Designing a minibinder for an HTH-type transcriptional regulator

The target is an HTH-type transcriptional regulator from Verrucomicrobiota.

Target sequence: MPLCPTRLEMVEVTARLCQMLGMPRSAGQIYGLLYLSPHVLGLDEIAESLGISKASASTGTRQLLAWHAVRQVWKQGDRKDYFEAQTDLAEVLRSNYAGFFRPKLENSQRRVGSLLASLESDRKSGAVEREEYQLCKERLESLARLQNRVQKLLPLAENLL

Starting binder: VREFLNDVKNILRKIIRNLRAIIKYLREDGDDEDDEELIRFLSQAVDAAKYYLEKVKEEERNA

Structure prediction before any mutation:
């Protein structure tokens, strides 16, 4: 069945909003379709409802899954993948913070610490000249201070989510 | 649709307030070298969020 005018409008609005943010229009269309859908939808239903290819539906849903905007749902006795939108936008934002930003910052801090330790070992062994050591040390320490400042801001950012 | 756009506006407003609070915190620290670069980046993010907020308002008027 064709989408009612309200659902069609939603699909168009979310497509434009995604395009405005530099994100694919098809991902926006899929999100808008799912946002107002009374039922979980499979890829065939998404493609048919939007008049897009199954490949576009598959690509767009994978993008939305990665952004935590959509969840995969299992139906008993059915091997197909079904999807539903996360309609709580604050939760979408929070999930992206917890799933990507925090672990990546922490891992990056560990890597910089390892590089500083390696640089000190190179200095002691003579594998690096004095001027090169000083430049590398200054650059790595500057990066570490920036990372530390960002880390200290995380509780403030979390309180406002 | 209008309720959804209102939620988007509210999220953008929260982001702007959060970024401004962080900028204020960094300025009160007084460390110009390390914090000035981060303040510049955050200020650009505020400007971008404000731009998108205005675009969402335009979408709401046209919906």
């Amino acid at each position: 069945m064709p989408l009612c005018p309200t659902r069609l409008e939603m699909v168009e609005v979310t497509a434009r909003l995604c395009q405005m943010l530099g994100m694919p229009r098809s991902a926006g269309q899929i999100y808008g379709l799912l946002y107002l859908s009374p039922h979980v939808l499979g890829l065939d239903e998404i493609a048919e409802s939007l008049g897009i290819s199954k490949a576009s539906a598959s690509t767009g849903t994978r993008q939305l899954l990665a952004w935590h905007a959509v969840r995969q749902v299992w139906k008993q006795g059915d091997r197909k993948d079904y999807f539903e939108a996360q309609t709580d936008l604050a939760e979408v934002l929070r999930s992206n913070y917890a799933g990507f930003f925090r672990p990546k910052l922490e891992n990056s801090q560990r890597r910089v610490g390892s590089l500083l330790a390696s640089l000190e070992s190179d200095r002691k062994s003579g594998a690096v000249e004095r001027e090169e050591y000083q430049l590398c040390k200054e650059r790595l320490e500057s990066l570490a201070r920036l990372q530390n400042r960002v880390q200290k801001l995380l509780p403030l950012a979390e309180n406002l989510l | 649709v209008r309720e959804f756009l209102n939620d988007v506006k509210n999220i953008l407003r929260k982001i702007i307030r959060n970024l401004r609070a962080i900028i204020k915190y960094l300025r009160e620290d007084g460390d110009d070298e390390d914090d000035e670069e981060l303040i510049r980046f955050l200020s650009q993010a505020v400007d971008a969020a404000k731009y998108y907020l205005e675009k969402v308002k335009e979408e709401e008027r046209n919906a």

Every structure and effect described here is computed, and none has been confirmed by experiment.

What happens on changing the binder's phenylalanine 4 to glutamine, leucine 5 to proline, isoleucine 22 to phenylalanine and leucine 26 to phenylalanine? All sit in its first helix. Phe4 nestles among target Met10, Thr14, Leu17, Tyr31, Tyr35 and Leu89, Leu5 meets target Val13, and Ile22 and Leu26 share target Leu153, with Ile22 also reaching Leu156. The step is predicted to diminish binding greatly, so the starting design remains the parent, the best design so far. No reliable placement emerges. Lost aromatic packing and a helix-disrupting proline are both plausible causes.

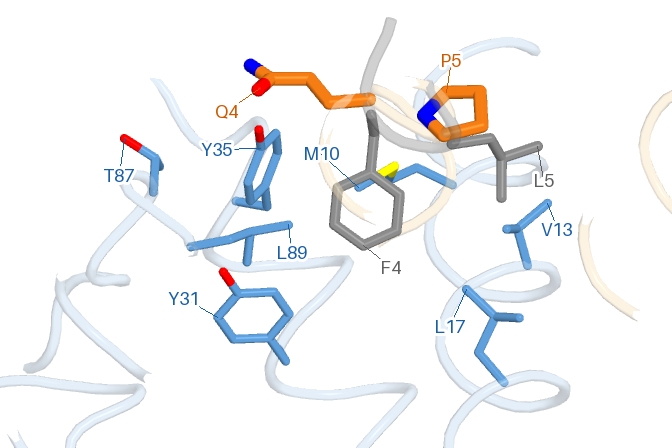
Phenylalanine 4 to glutamine and leucine 5 to proline are laid onto the parent's pose, with old side chains gray, new ones orange and target residues, including Met10, Val13 and Tyr35, blue. Only one of the repeated predictions is pictured each time, with dashes for its possible hydrogen bonds; the text counts only contacts that most of the models share.

How does tyrosine 52 to tryptophan fare? This second-helix residue rests on target Met20 and Leu21. Predicted binding is essentially unchanged, and the parent stays. Trp52 touches the same pair, so the larger ring seems to add little.

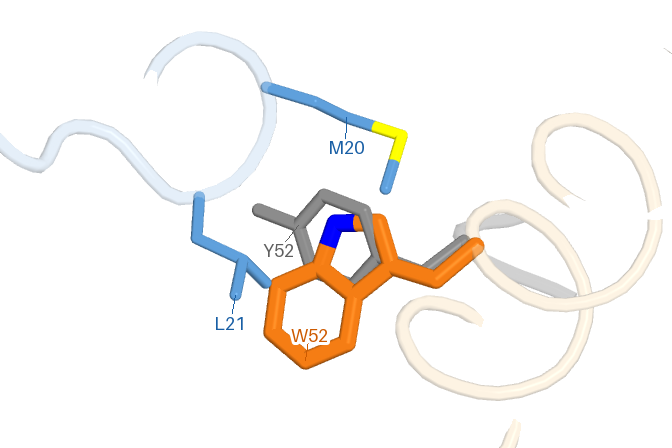
Tyrosine 52 to tryptophan is shown beside target Met20 and Leu21.

What about phenylalanine 4 to valine, aspartate 7 to glutamate, asparagine 18 to serine and alanine 63 to methionine? Phe4 fills its largely hydrophobic pocket, while Asp7 grazes target Tyr35 and Leu89. Asn18 hydrogen-bonds to the backbone of target Ala157 and touches Leu160, and the terminal Ala63 brushes target Glu9. Together these mutations are predicted to diminish binding sharply and are dropped. The binder's position becomes uncertain. Valine may be too small for the pocket, though its effect is not isolated.

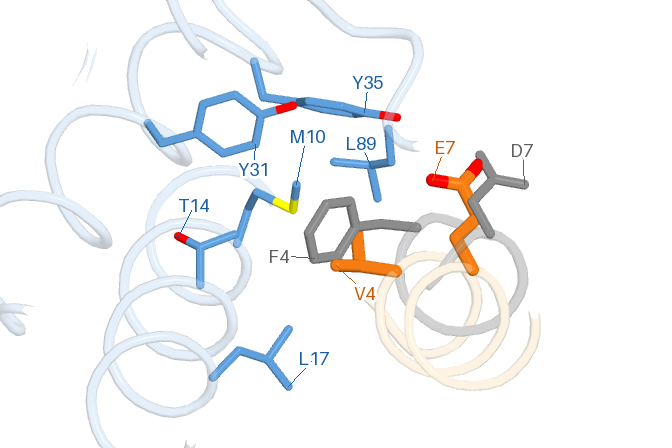
Phenylalanine 4 to valine and aspartate 7 to glutamate appear near target Met10, Tyr31, Tyr35 and Leu89.

Does aspartate 7 to alanine matter on its own? Asp7, in the first helix, only skims target Tyr35 and Leu89. Binding is predicted to stay level, so the parent is retained. Ala7 just reaches target Leu89, and binder Lys14 gains packing and a backbone hydrogen bond with target Leu161. The aspartate apparently contributes little.

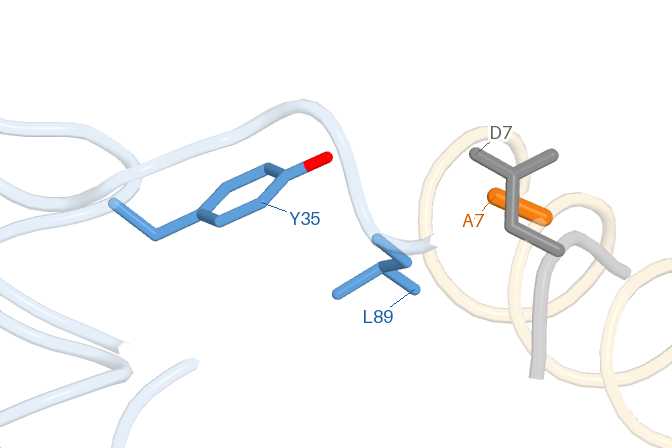
Aspartate 7 to alanine is drawn with target Tyr35 and Leu89.

What follows from valine 1 to alanine, phenylalanine 4 to serine, asparagine 18 to histidine and tyrosine 25 to phenylalanine? Val1 touches target Glu9 and Met10, Phe4 occupies its pocket, Asn18 meets target Ala157 and Leu160, and Tyr25 lies on target Leu153. The prediction is greatly diminished binding, and the set is discarded. No trustworthy contacts can be assigned. Every replacement of Phe4 so far accompanies a large loss, suggesting an anchoring role, although other mutations always come with it.

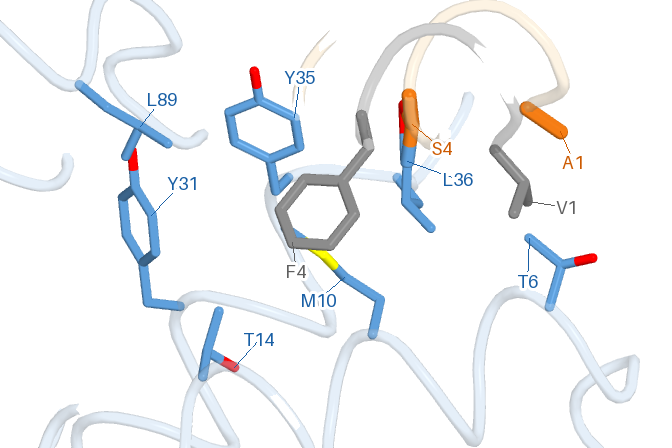
Phenylalanine 4 to serine and valine 1 to alanine are shown near target Thr6, Met10, Tyr31 and Tyr35.

What does leucine 26 to proline do? Leu26, late in the first helix, leans on target Leu153. The mutation is predicted to diminish binding and is not kept. Pro26 holds no lasting contact with the target and, lacking a backbone amide hydrogen, may also unsettle the helix.

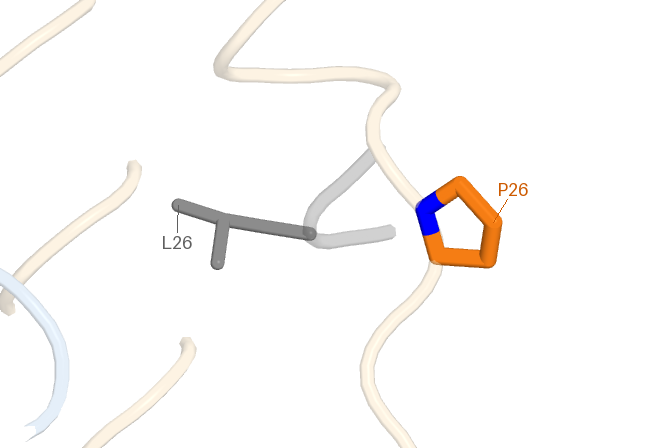
Leucine 26 to proline is shown with the parent laid onto the new pose and no target residue near enough to draw.

How does asparagine 18 to alanine compare? Asn18 lies against target Ala157 and Leu160 and hydrogen-bonds to the former's backbone. This step is predicted to boost binding, and the variant becomes the parent. Ala18 retains only the Leu160 contact, while binder Lys14 now meets target Leu161. A small, helix-favoring side chain may suit this nonpolar surface well enough to outweigh the lost hydrogen bond.

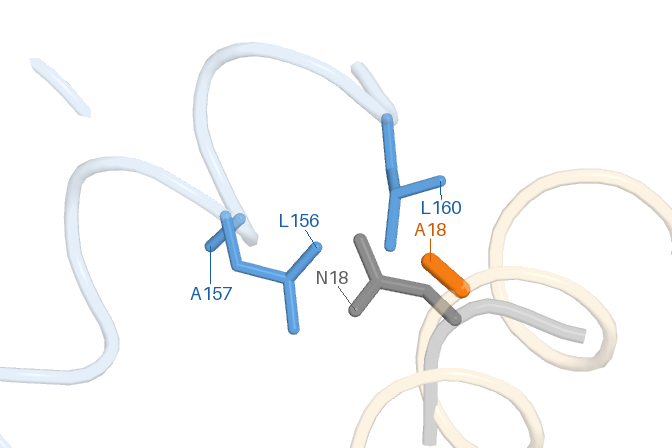
Asparagine 18 to alanine faces target Leu156, Ala157 and Leu160.

What is the effect of leucine 38 to isoleucine? From the second helix, Leu38 lightly brushes target Leu146, Val150 and Leu153. Predicted binding hardly moves, and the parent stands. Ile38 settles against those residues and target Arg149, and binder Ile22 reaches target Ala157. These added contacts do not explain the flat result.

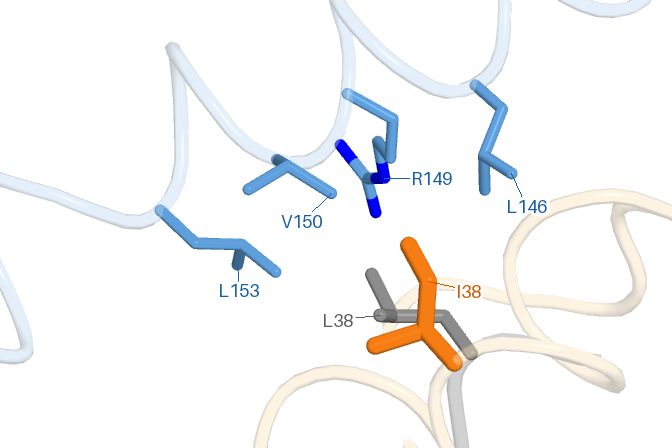
Leucine 38 to isoleucine appears among target Leu146, Arg149, Val150 and Leu153.

What comes of isoleucine 22 to threonine with glutamate 59 to tryptophan? Ile22 contacts target Leu153 and Leu156. Glu59, in the second helix, touches target Val13 and forms a salt bridge with target Arg16. The pair is predicted to diminish binding and is set aside. Thr22 keeps only Leu153, Trp59 lies on target Arg16 and Leu17, and binder Phe4 picks up Val13. The cost may come from reduced hydrophobic packing, the missing salt bridge or both.

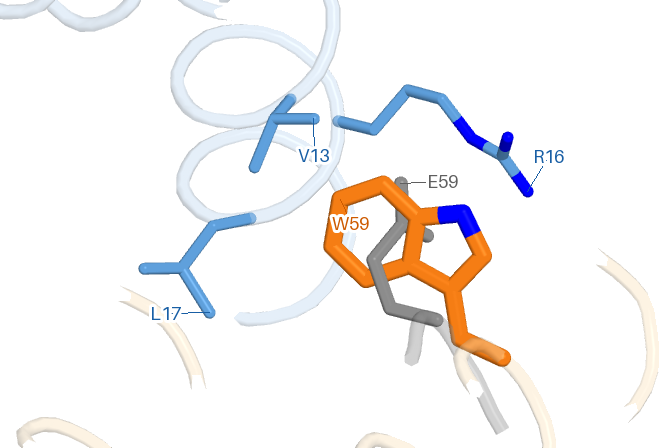
Glutamate 59 to tryptophan is drawn with target Val13, Arg16 and Leu17.

How about isoleucine 11 to leucine with lysine 55 to tyrosine? Ile11, in the first helix, touches target Leu89 and Ala90, and Lys55, in the second, touches target Met20. A boost in binding is predicted, and both mutations are carried forward. Leu11 adds target Leu93, and Tyr55 adds target Leu17. Binder Val8 and Tyr51 also gain packing, while binder Lys14 and Glu59 lose some. Broader hydrophobic coverage is a likely reason, but neither mutation can be credited alone.

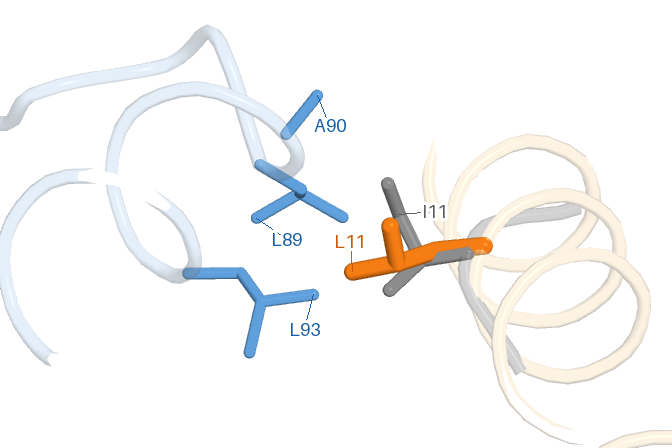
Isoleucine 11 to leucine is shown against target Leu89, Ala90 and Leu93.

What happens with isoleucine 15 to leucine and leucine 38 to lysine? Ile15, in the first helix, rests on target Leu93, and Leu38 skims target Val150 and Leu153. The step is predicted to diminish binding severely, leaving the parent in place. The complex has no dependable arrangement. Lysine may be unwelcome beside hydrophobic residues and the target's positive Arg149, though the changed shape at position 15 could also matter.

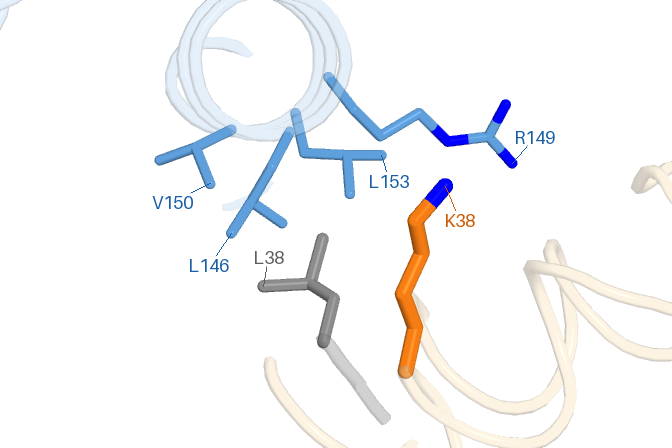
Leucine 38 to lysine appears near target Leu146, Arg149, Val150 and Leu153.

Where do aspartate 7 to proline and tyrosine 55 to glutamate lead? Asp7 grazes target Tyr35 and Leu89, while Tyr55 covers target Leu17 and Met20. Predicted binding is greatly diminished, and neither mutation survives. The binder cannot be placed with confidence. Proline probably strains the first helix, and glutamate offers a charge where a ring covers nonpolar side chains in the parent.

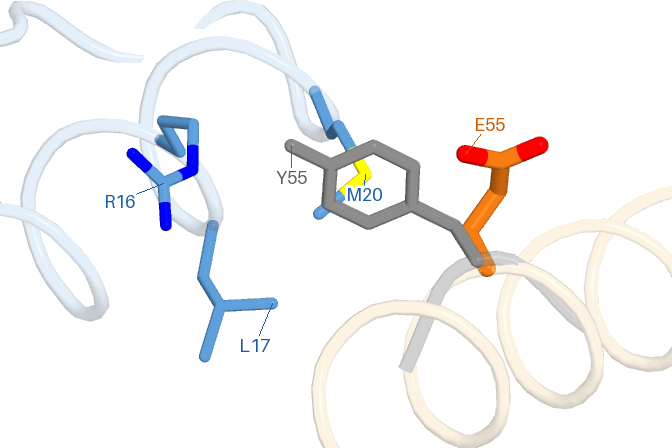
Tyrosine 55 to glutamate is drawn beside target Arg16, Leu17 and Met20.

What results from valine 1 to leucine, leucine 5 to valine, aspartate 7 to valine and glutamate 59 to aspartate? Val1 touches target Glu9, Met10 and Val13, Leu5 shares Val13, Asp7 keeps its faint contacts, and Glu59 pairs with target Arg16. The combination is predicted to diminish binding steeply and is rejected. Its contacts are too uncertain to explain why. Valine is a poor helix former, however, and the shorter aspartate might not reach Arg16.

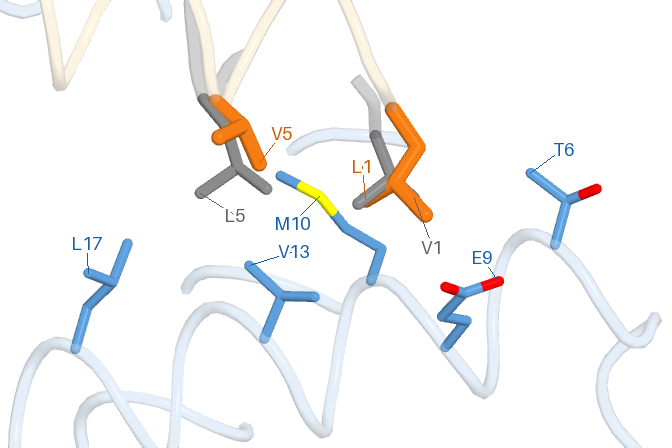
Valine 1 to leucine and leucine 5 to valine are shown near target Glu9, Met10 and Val13.

How does the binder respond to leucine 5 to phenylalanine, aspartate 7 to tyrosine, alanine 18 to valine and aspartate 35 to asparagine? Leu5 meets target Val13, Asp7 brushes target Tyr35 and Leu89, Ala18 touches target Leu160, and Asp35 forms a salt bridge with target Arg149. These mutations are predicted to diminish binding greatly, so the parent holds. No convincing bound arrangement appears. Crowding by larger side chains and loss of the charge pair are possible causes.

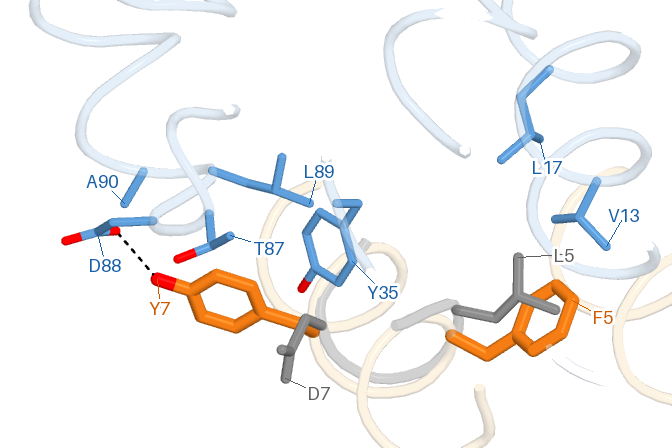
Aspartate 7 to tyrosine and leucine 5 to phenylalanine appear with target Val13, Tyr35 and Leu89.

What about aspartate 7 to glutamine, aspartate 34 to proline, leucine 38 to isoleucine and alanine 63 to leucine? Asp34, at the start of the second helix, forms a salt bridge with target Arg145. The others only graze the target: Asp7 at Tyr35 and Leu89, Leu38 at Val150 and Leu153, and Ala63 at Glu9. The step is predicted to boost binding and supplies the new parent.

Gln7 hydrogen-bonds to target Tyr35 and the backbones of target Thr87 and Leu89. Pro34 and Ile38 both lie against target Leu146 and Arg149, with Ile38 also covering Val150 and Leu153. Leu63 rests on target Glu9, and binder Glu33 takes over the Arg145 salt bridge. Proline is probably tolerated because a helix's first turn does not need its amide hydrogen. Ile38 alone is neutral in an earlier parent, so the gain likely involves its companions.

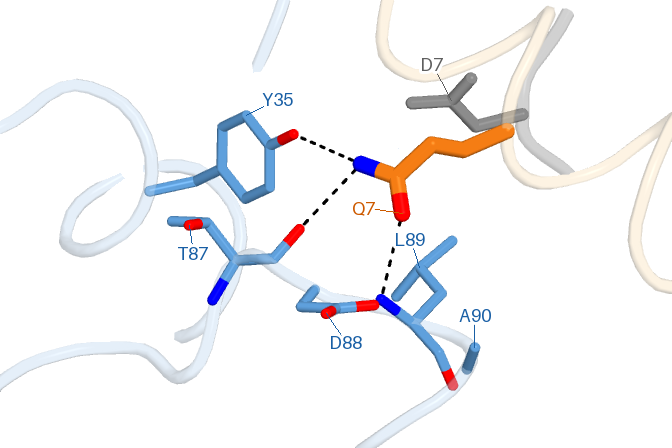
Aspartate 7 to glutamine is shown with target Tyr35, Thr87, Asp88 and Leu89.

What does glutamate 37 to isoleucine change? Glu37, in the second helix, scarcely reaches target Leu146. Binding is predicted to remain about the same, and the mutation is left behind. Ile37 makes firmer contact with Leu146, but perhaps too near the edge of the interface to matter.

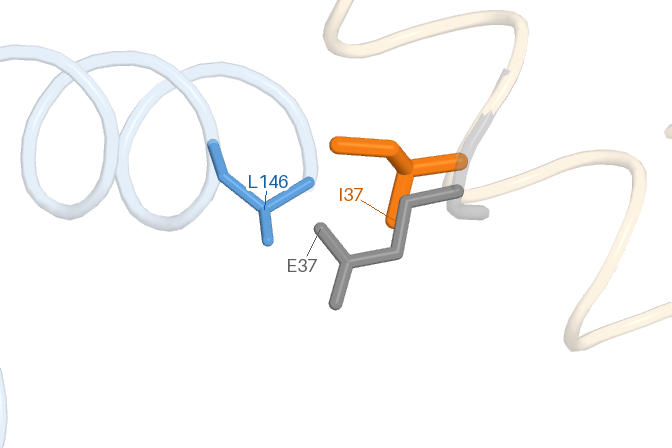
Glutamate 37 to isoleucine is drawn next to target Leu146.

How do valine 8 to alanine, lysine 9 to methionine, alanine 48 to glutamine and tyrosine 52 to tryptophan fare together? Val8 touches target Leu89, while Lys9 and Ala48 have no consistent target partner. In this parent, Tyr52 contacts target Leu17, Met20 and Leu21 and hydrogen-bonds to the Leu17 backbone. The set is predicted to boost binding and is adopted. Ala8 only grazes Leu89, Met9 and Gln48 find no lasting partner, and Trp52 keeps just Met20 and Leu21. Binder Leu11 gains contact with target Ala90, while binder Tyr51 leaves Met20. These contacts do not explain the gain, and Trp52 alone is neutral in the starting design.

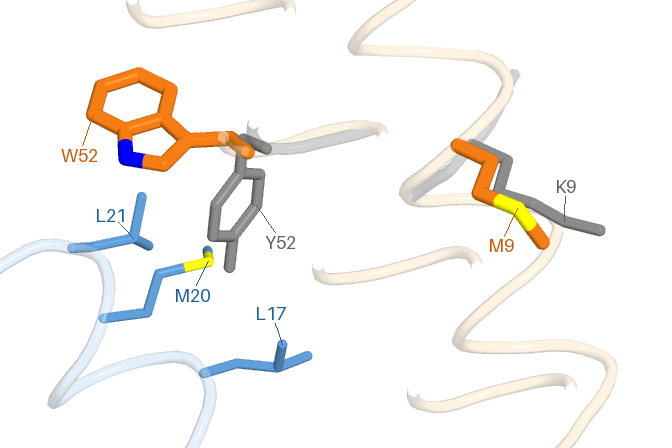
Tyrosine 52 to tryptophan and lysine 9 to methionine are shown with target Leu17, Met20 and Leu21.

What follows from alanine 18 to tryptophan, leucine 26 to phenylalanine, valine 56 to glutamine and glutamate 59 to leucine? Ala18 touches target Leu160, Leu26 meets target Leu153, Val56 skims target Leu17, and Glu59 pairs with target Arg16. The step is predicted to diminish binding greatly and is not kept. Trp18 spreads over target Leu156, Ala157 and Leu160, Phe26 shifts to target Arg149, and Gln56 and Leu59 meet Leu17. The Arg16 salt bridge disappears, and binder Ile22, Tyr25 and Pro34 lose contacts, suggesting that the bulky rings displace their neighbors.

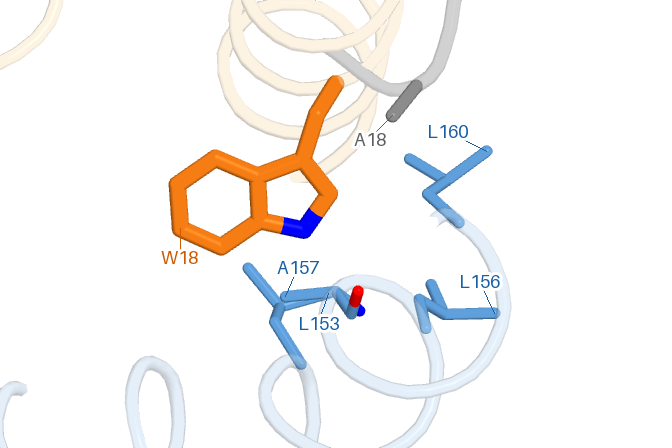
Alanine 18 to tryptophan faces target Leu153, Leu156, Ala157 and Leu160.

The best design is therefore the parent of that last step, which is predicted to bind far better than the start and has a confidently modelled interface. Its new residues are Gln7, Ala8, Met9, Leu11, Ala18, Pro34, Ile38, Gln48, Trp52, Tyr55 and Leu63.

Final binder: VREFLNQAMNLLRKIIRALRAIIKYLREDGDDEPDEEIIRFLSQAVDQAKYWLEYVKEEERNL

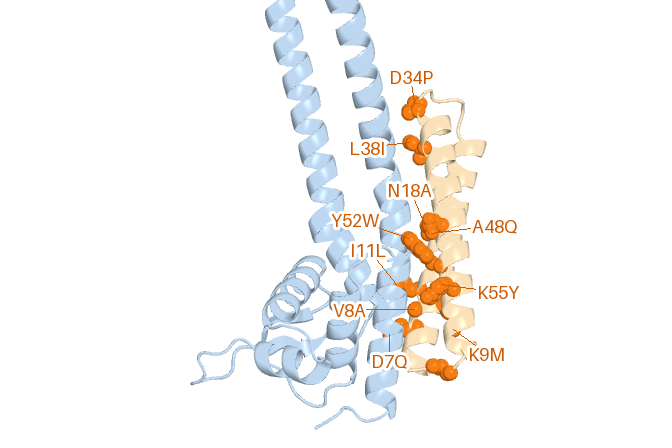
The final complex shows the target in pale blue and the binder in pale orange, with side chains that differ from the start as orange spheres.

For this target, the predictions favor broad hydrophobic coverage. On the first helix, that means an aromatic Phe4 in the pocket around target Tyr31 and Tyr35, aliphatic Leu11 and Ile15 toward target Leu89 and Leu93, a small Ala18 against target Leu160, and Ile22, Tyr25 and Leu26 over target Leu153. On the second, it means nonpolar residues at 34 and 38 near target Leu146, and aromatic rings at 52 and 55 over target Met20.

The favored designs also supply polar partners: Gln7 for target Tyr35 and the nearby loop backbone, and acidic residues for the target's arginines, with Glu33 at Arg145, Asp29 and Asp35 at Arg149, and Glu59 at Arg16. The predictions argue against proline within the first helix, small or polar replacements for Phe4, bulk at binder position 18, charges at 38 or 55, and giving up Glu59. Most of these preferences come from combined mutations, so the contribution of each remains an inference.